The target is a YokE-like PH domain-containing protein from Bacteroidota, and the sequence used here may be just one domain of it. The site is mostly helical, built around the stretch from the target's asparagine-lysine region near the end of the folded sequence, with a few strand residues alongside. The binder is a nanobody of 118 residues, numbered sequentially along the chain, as is the target. Every structure and outcome here is computed, and none is measured in an experiment.

Target sequence: MINDLKKFLNEKQDLRAVEKTLKKINSLLILNEEVKYIVVQKKPAINWSPDCIVLTNKRIIFCRPRNFGLAMDVHGYNWKDVADCHIKEGIMRATFTMRTVRNRSNMMDYLPKNQARKLYQFAQEREGEMREFRRQRELEDKRATAGGGTVVNNAQTPNESS

Starting nanobody: QVQLVESGGGLVRPGGSLRLSCAASGSIFEFYSFGWYRQAPGKQRELVARIFVFDEPSYADSVKGRFTISRDNAKNAVYLQMNSLKPEDTAVYYCNAGTYIGGYSEYWGQGTQVTVSS

Predicted starting complex, target first:
Amino acid sequence: MINDLKKFLNEKQDLRAVEKTLKKINSLLILNEEVKYIVVQKKPAINWSPDCIVLTNKRIIFCRPRNFGLAMDVHGYNWKDVADCHIKEGIMRATFTMRTVRNRSNMMDYLPKNQARKLYQFAQEREGEMREFRRQRELEDKRATAGGGTVVNNAQTPNESS
Amino acid sequence: QVQLVESGGGLVRPGGSLRLSCAASGSIFEFYSFGWYRQAPGKQRELVARIFVFDEPSYADSVKGRFTISRDNAKNAVYLQMNSLKPEDTAVYYCNAGTYIGGYSEYWGQGTQVTVSS
Repeated sequence: MINDLKKFLNEKQDLRAVEKTLKKINSLLILNEEVKYIVVQKKPAINWSPDCIVLTNKRIIFCRPRNFGLAMDVHGYNWKDVADCHIKEGIMRATFTMRTVRNRSNMMDYLPKNQARKLYQFAQEREGEMREFRRQRELEDKRATAGGGTVVNNAQTPNESS
Repeated sequence: QVQLVESGGGLVRPGGSLRLSCAASGSIFEFYSFGWYRQAPGKQRELVARIFVFDEPSYADSVKGRFTISRDNAKNAVYLQMNSLKPEDTAVYYCNAGTYIGGYSEYWGQGTQVTVSS
């Protein structure tokens, strides 16, 4: 798995935290799994081992360093098991919350707003992509173009409560 | 709001190439996913390619290996490189933008004609 720190340079992320997290996560990735983004928690006080959320094509992974960074708690959730997610934006920081289909939840606060927005967008795209894939396989002419069937209304967004 | 303007369409012979461009205006371009759709006469509009946040592409089976979608956040532009064009690719091509930030929103361009003919 290739470590691509360059794509995070313009995100004002803590590069040390990104590198440490990527080293740990790369050893845990499975076949055909790639890291797409890392969200790094930024609290007001100095924190040299910040919590992170790692996004892959297969999972969302919550990473919480412990013992001053000597250990790390890692909780991964397959995108197919994510029931919904929510973002609550404050002035400088945001909170991301997700809930699984088994009604388990995880959350992380103090996320930089731009990073949290990209996280939320990515999560919604994964859920939307999975619903669209299933719908297209079953029926493809449901979206008639006859006058009233305007696609700009996104009539294909079914049950989404994030 | 977001406005999308396509360009780069035209007439090309089979086997040729074209590059479509979609200029996007509005704030927060980096939080949108973008797509190219096409509609041939008498057919329904179909997805050709989509590029998600973090530049992850997705393609319709009919264009895989021939078409490449890309985006340039600095220029607020999305591109569709179309190689090995076939007569079946003749259609009006539309740029689409979507975001879930602040609720789902979707925007469409006016379209650009691509004609592949001898």

At the start, the binder's CDR1 places E30 and F31 against target K118, with F31 also reaching N114 and R117. In CDR2, F52 and V53 lie against target E125, F54 sits among target K36, Y37, L55, K118 and F122, and E56 forms a salt bridge with target R126. In CDR3, T99 and the backbone of Y100 hydrogen-bond to target Q121, while I101 rests on target R117. Each candidate is made from, and compared with, the best design so far, called the parent.

What does S33A/F52G/E56D do to the starting design? The candidate outperforms it in silico and becomes the parent. In CDR1, A33 settles against target E125, which serine only grazed, while G52 gives up most of the old ring's contact with target E125 and E129. The shorter D56 keeps the salt bridge to target R126, although it lies near the like charge of E125, and binder E30 loses its bridge to target K118. Removing bulk may let the loops sit more comfortably, but the three edits cannot be credited separately.

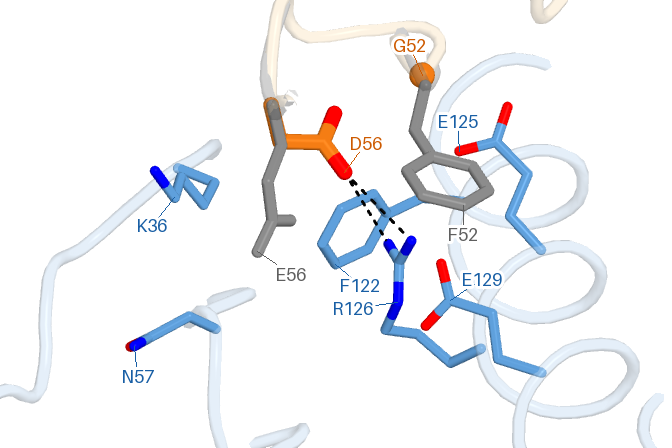
E56D and F52G near target E125, R126 and E129, with old side chains in gray, new ones in orange and target residues in blue. Here and below, any dashes link polar atoms that lie close in one sampled model; the text goes by what most predictions agree on, which may be fewer bonds.

How does E30D/D56N/Y100H fare? It is a far poorer predicted binder, with no reliable placement on the target. In the parent, E30 touches target K118, D56 pairs with target R126, and Y100 lies against target Q124. Shortening one acid, neutralizing another and shrinking the ring could each cost something.

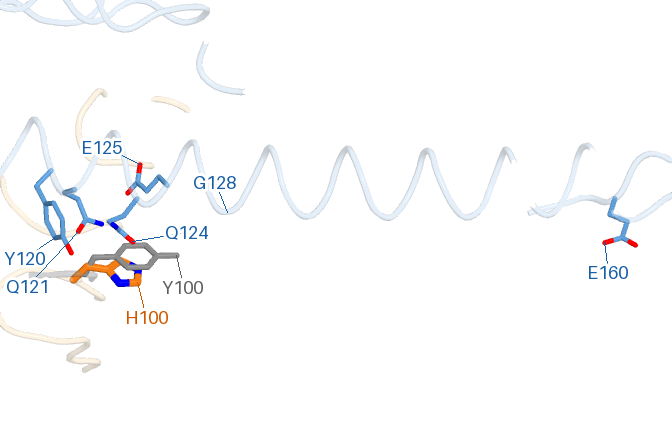
Y100H with target Y120, Q121, Q124 and E125.

What follows from F54Y/E106D? The modelled interface deteriorates sharply, and the binding arrangement becomes uncertain. Binder E106 in CDR3 has no lasting target contact, whereas F54 occupies a largely hydrophobic pocket. A hydroxyl that is hard to accommodate there is the likelier cause, though neither edit is tested alone.

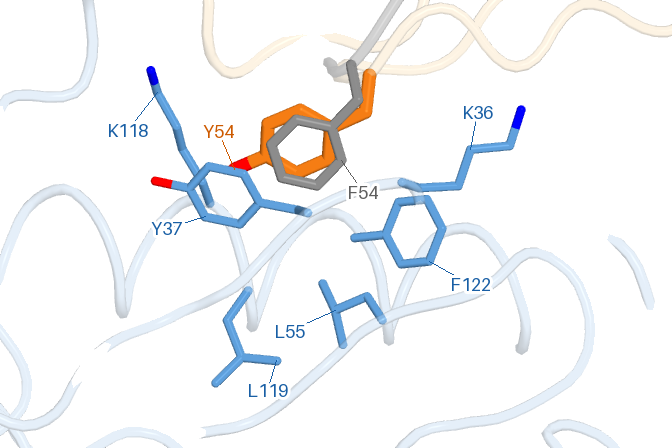
F54Y with target K36, Y37, L55, K118 and F122.

How does V53Y/Y100H/Y104H compare with the parent? It underperforms badly in silico and yields no dependable complex. Binder V53 fits against target Q121, F122 and E125, hydrogen-bonding to E125 through its backbone, so tyrosine may be too large there. The candidate also replaces the Y100 ring, along with Y104, which has no regular contact, so the cause stays open.

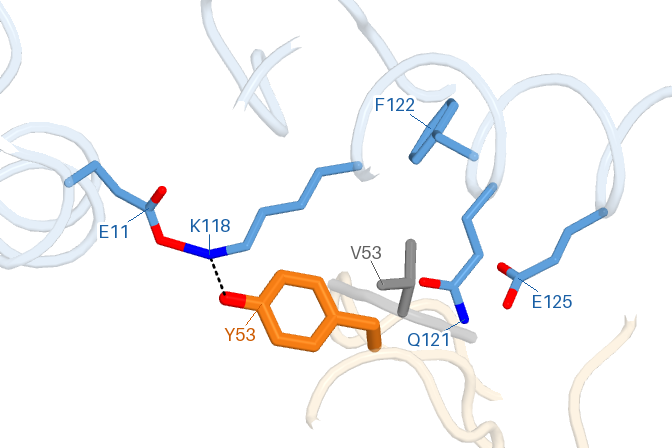
V53Y with target K118, Q121, F122 and E125.

What happens with F54Y/D56N/Y100H? The combination is predicted to be strongly deleterious, and no trustworthy docking emerges. It adds a hydroxyl at the pocket, removes the charge that pairs with target R126 and changes the ring beside target Q124. Each edit has appeared in an earlier losing candidate, but always in company.

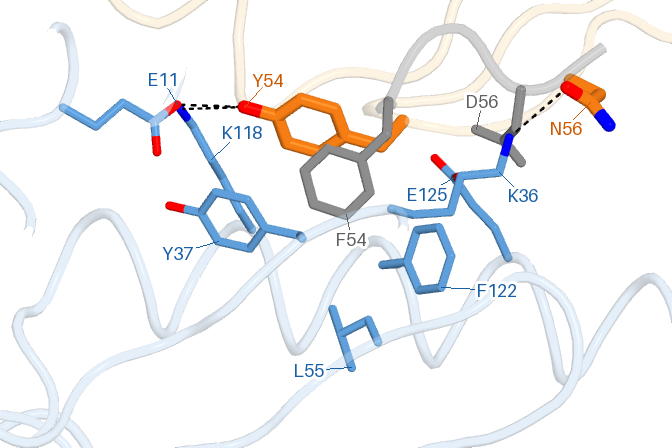
F54Y and D56N with target K36, Y37, L55, F122 and E125.

What is the effect of Y100R alone? The modelled interaction gets much weaker, to the point that the binder's position is unclear. The parent's hydrogen bond from Y100 to target Q121 uses the backbone, which arginine also has, so the side chain evidently matters. A flat ring probably suits the surface at target Q124 better than a flexible, charged chain.

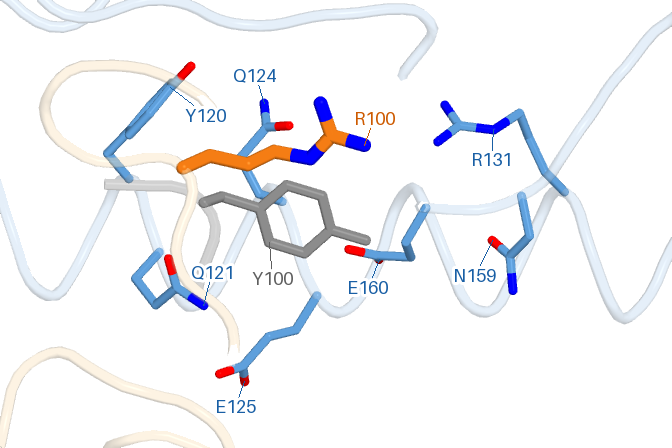
Y100R with target Y120, Q121, Q124, E125 and R131.

Where does D56N/Y100P/I101V lead? This candidate is a much poorer predicted binder, without a credible bound arrangement. Proline removes the ring at binder position 100 and constrains a backbone that hydrogen-bonds to target Q121. N56 cannot form the salt bridge to target R126, and V101 offers target R117 less surface. Any of these may contribute.

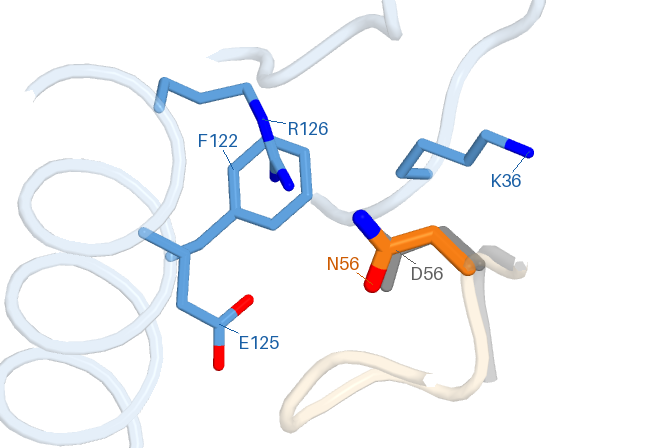
D56N, laid onto the parent's pose, with target K36, F122, E125 and R126.

What does F54L change? The modelled interface improves, and this candidate becomes the parent. Leucine keeps contact with target K36, Y37, K118 and F122, and trades L55 for F8. The pocket evidently does not require an aromatic ring, and a branched aliphatic side chain may follow its shape more closely.

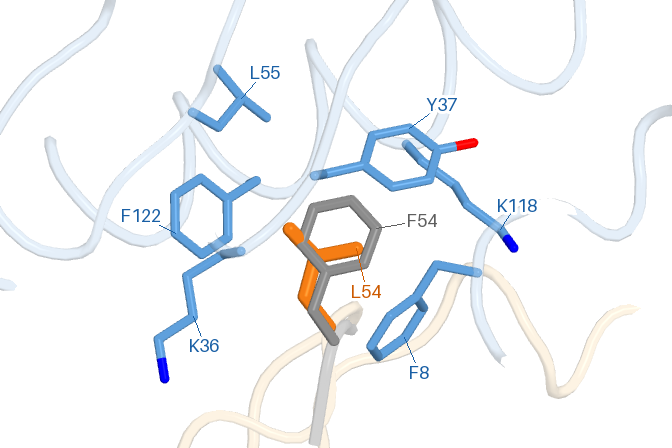
F54L with target F8, K36, Y37, L55, K118 and F122.

How does A33G/G52L/L54A perform? It falls far below the new parent in silico. A54 only brushes target K36 and F122, and G33 loses the close fit against target E125. L52 now contacts E125, and the binder moves, gaining a backbone hydrogen bond from G98 to target Q121. Those gains do not compensate, plausibly because the pocket is left nearly empty.

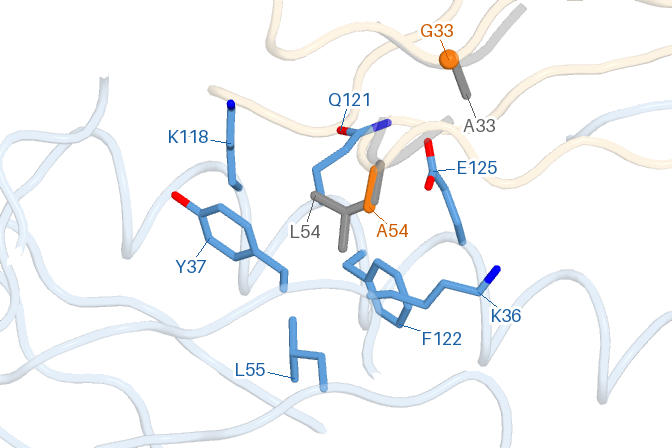
L54A and A33G with target K36, Y37, Q121, F122 and E125.

What comes of S58T? The edit is predicted to be neutral, so the parent stays. Serine at this CDR2 position has no consistent contact, and threonine only skims target E129. The binder shifts, and its E30 no longer lies near the like charge of target E11, with no clear net benefit.

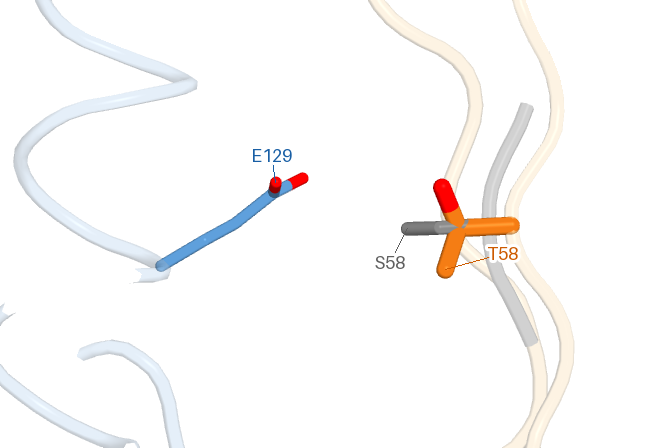
S58T with target E129.

What is the result of F31L/A33V/I101V? The modelled interaction gets weaker. L31 still meets target R117 and K118 but loses N114, while V33 and V101 keep their contacts with target E125 and R117 as the binder repositions. The lost reach of the F31 ring is one possible reason, though the altered sizes of the other side chains may also matter.

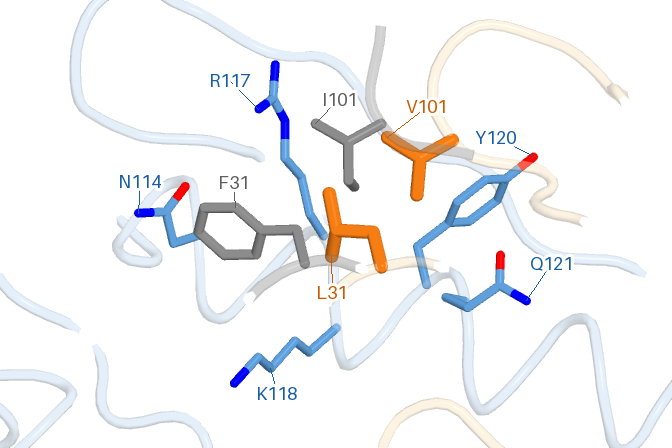
F31L and I101V with target N114, R117, K118 and Y120.

How does S58R turn out? It is a poorer predicted binder. R58 forms a salt bridge with target E129, and binder R50 gains one with target E125. However, R58 also approaches the positive target R126, and binder V53 loses its contacts with target F122 and E125, including the backbone hydrogen bond. The new ion pairs seem to be worth less than the close fit they displace.

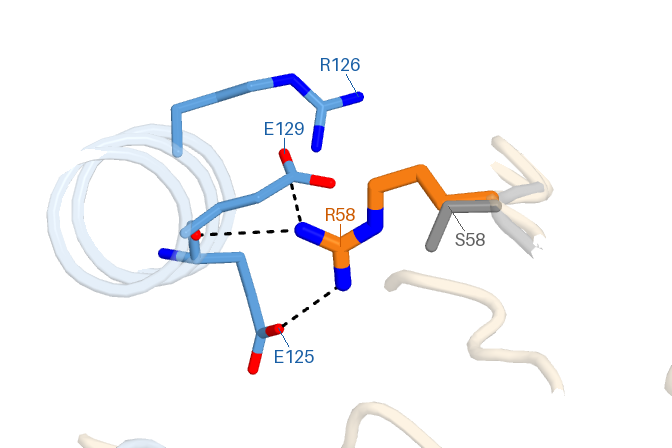
S58R with target E125, R126 and E129.

What do the paired edits L54M/I101W produce? The modelled interface deteriorates greatly. Methionine retains target Y37, K118 and F122 but loses F8 and K36. Tryptophan extends beyond target R117 to I87 and E89, and the binder moves. A looser pocket fit or displacement by the large ring could be responsible.

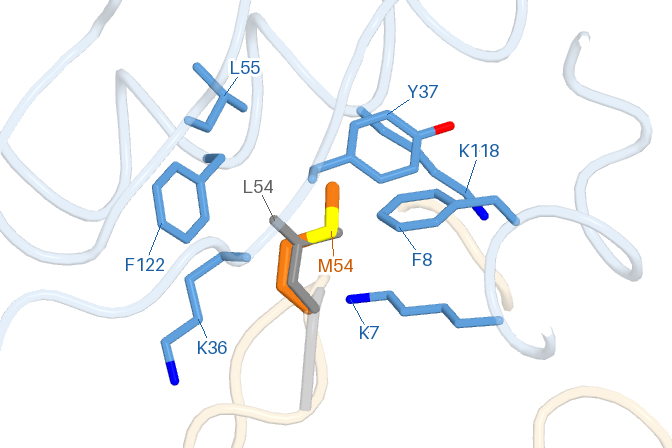
L54M with target F8, K36, Y37, K118 and F122.

What does L54Q do by itself? It is predicted to be highly deleterious. Glutamine touches target Y37 and F122 but loses F8, K36 and K118. Although close to leucine in size, it brings a polar amide that is probably poorly satisfied among the aromatic rings.

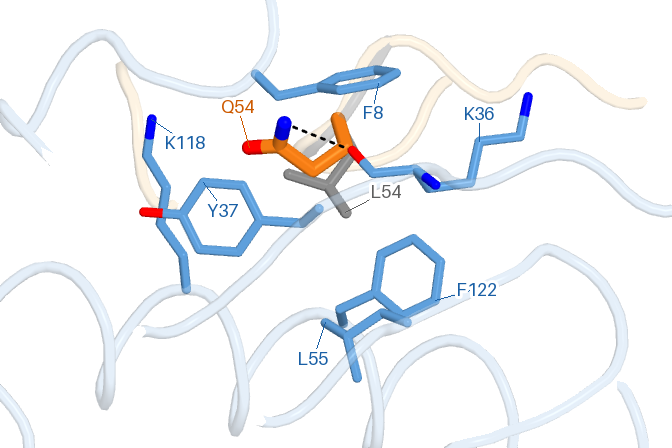
L54Q with target F8, K36, Y37, K118 and F122.

And how does L54R behave? The candidate underperforms by a wide margin in silico, with no well-defined complex. Leucine's neighbors include target K36 and K118, so arginine would likely face charge repulsion as well as the cost of entering a hydrophobic pocket.

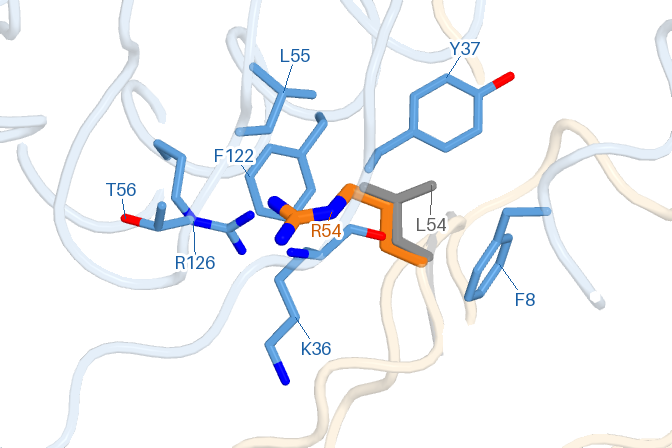
L54R, laid onto the parent's pose, with target F8, K36, Y37, L55 and F122.

What is the outcome of L54I? The modelled interaction gets weaker, though less so than with glutamine or arginine. Isoleucine keeps target K36, Y37 and F122 but misses F8 and K118, and a new contact between binder I101 and target Y120 does not make up the difference. Since the two side chains are isomers, the position of the branch appears to matter.

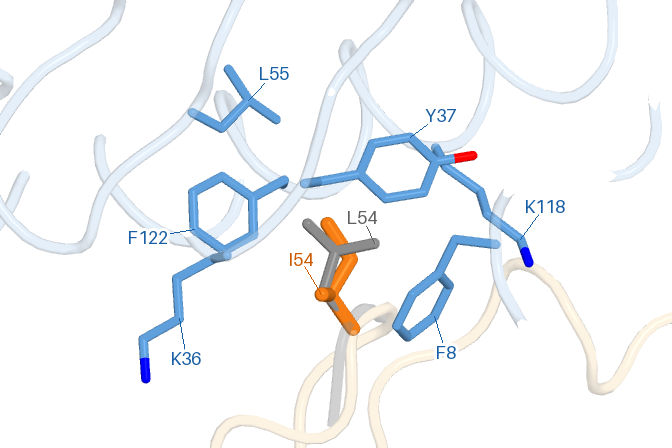
L54I with target F8, K36, Y37, K118 and F122.

How does L54F/I101S measure up? It is a far poorer predicted binder. F54 meets target F8, Y37, K118 and F122, but S101 loses hold of target R117. The binder moves, and V53 loses its contacts with target F122 and E125, despite new links from binder R50, G98 and Y100 to target E125, Q121 and Y120, respectively. Phenylalanine is already known to trail leucine, and losing the isoleucine may add to the cost.

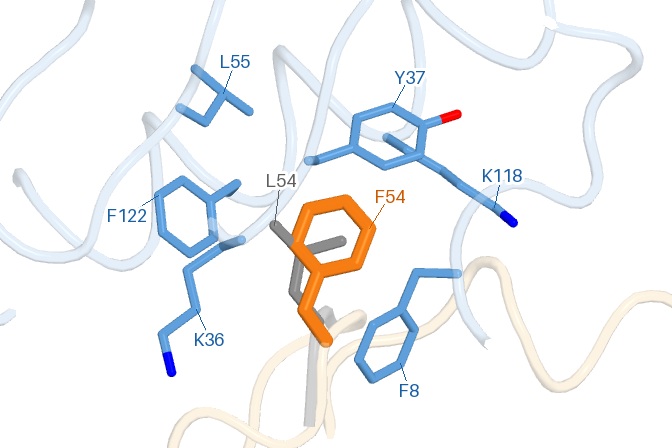
L54F with target F8, K36, Y37, K118 and F122.

What does I28D/S58T bring? The pair is predicted to be beneficial and is carried forward. Neither isoleucine nor aspartate at position 28 in CDR1 holds a target contact, and T58 only grazes target E129. S58T alone was neutral, which points to I28D or to the combination, but the contacts do not explain the gain.

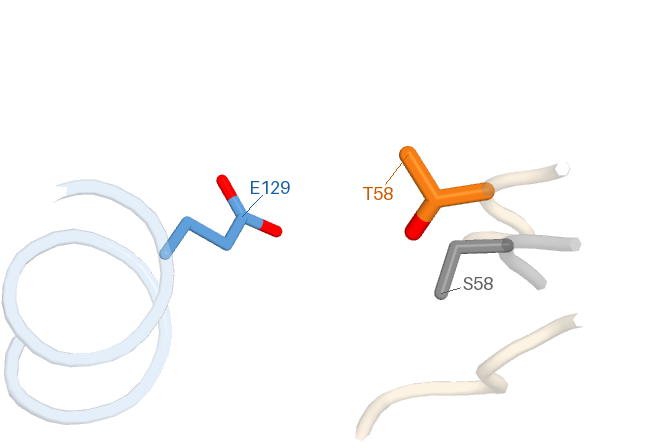
S58T with target E129.

This last candidate is the best overall. It carries I28D/S33A/F52G/F54L/E56D/S58T, far outperforms the starting design in silico, and has a confidently modelled interface.

Final nanobody: QVQLVESGGGLVRPGGSLRLSCAASGSDFEFYAFGWYRQAPGKQRELVARIGVLDDPTYADSVKGRFTISRDNAKNAVYLQMNSLKPEDTAVYYCNAGTYIGGYSEYWGQGTQVTVSS

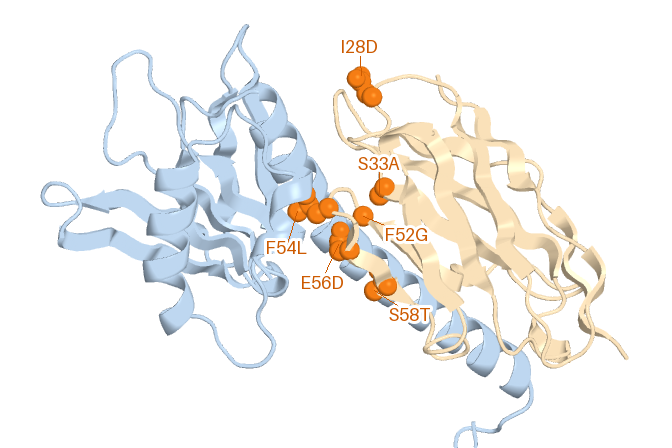
The whole final complex, with the target in pale blue, the binder in pale orange and the side chains that differ from the start as orange spheres.

Against this target, the predictions favor a well-fitted hydrophobic side chain at binder position 54, among target F8, K36, Y37 and F122. Leucine does best of those tried, phenylalanine and isoleucine trail it, and polar or positive replacements do badly. They also favor tyrosine at 100, which in the final model lies against target Y120 and Q124 and hydrogen-bonds to R131, while its backbone and binder T99 engage target Q121.

With less certainty, because the edits came in groups, the predictions favor small residues at binder 33 and 52 near target E125, compact V53, and the hydrophobic F31 and I101 against target R117. Acidic side chains complete the final interface, with binder E30, D55 and D56 pairing with target K118, K7 and R126. The changes to avoid are arginine at 54, 58 or 100, an underfilled pocket, and added contacts that come at the price of V53's fit against the target helix.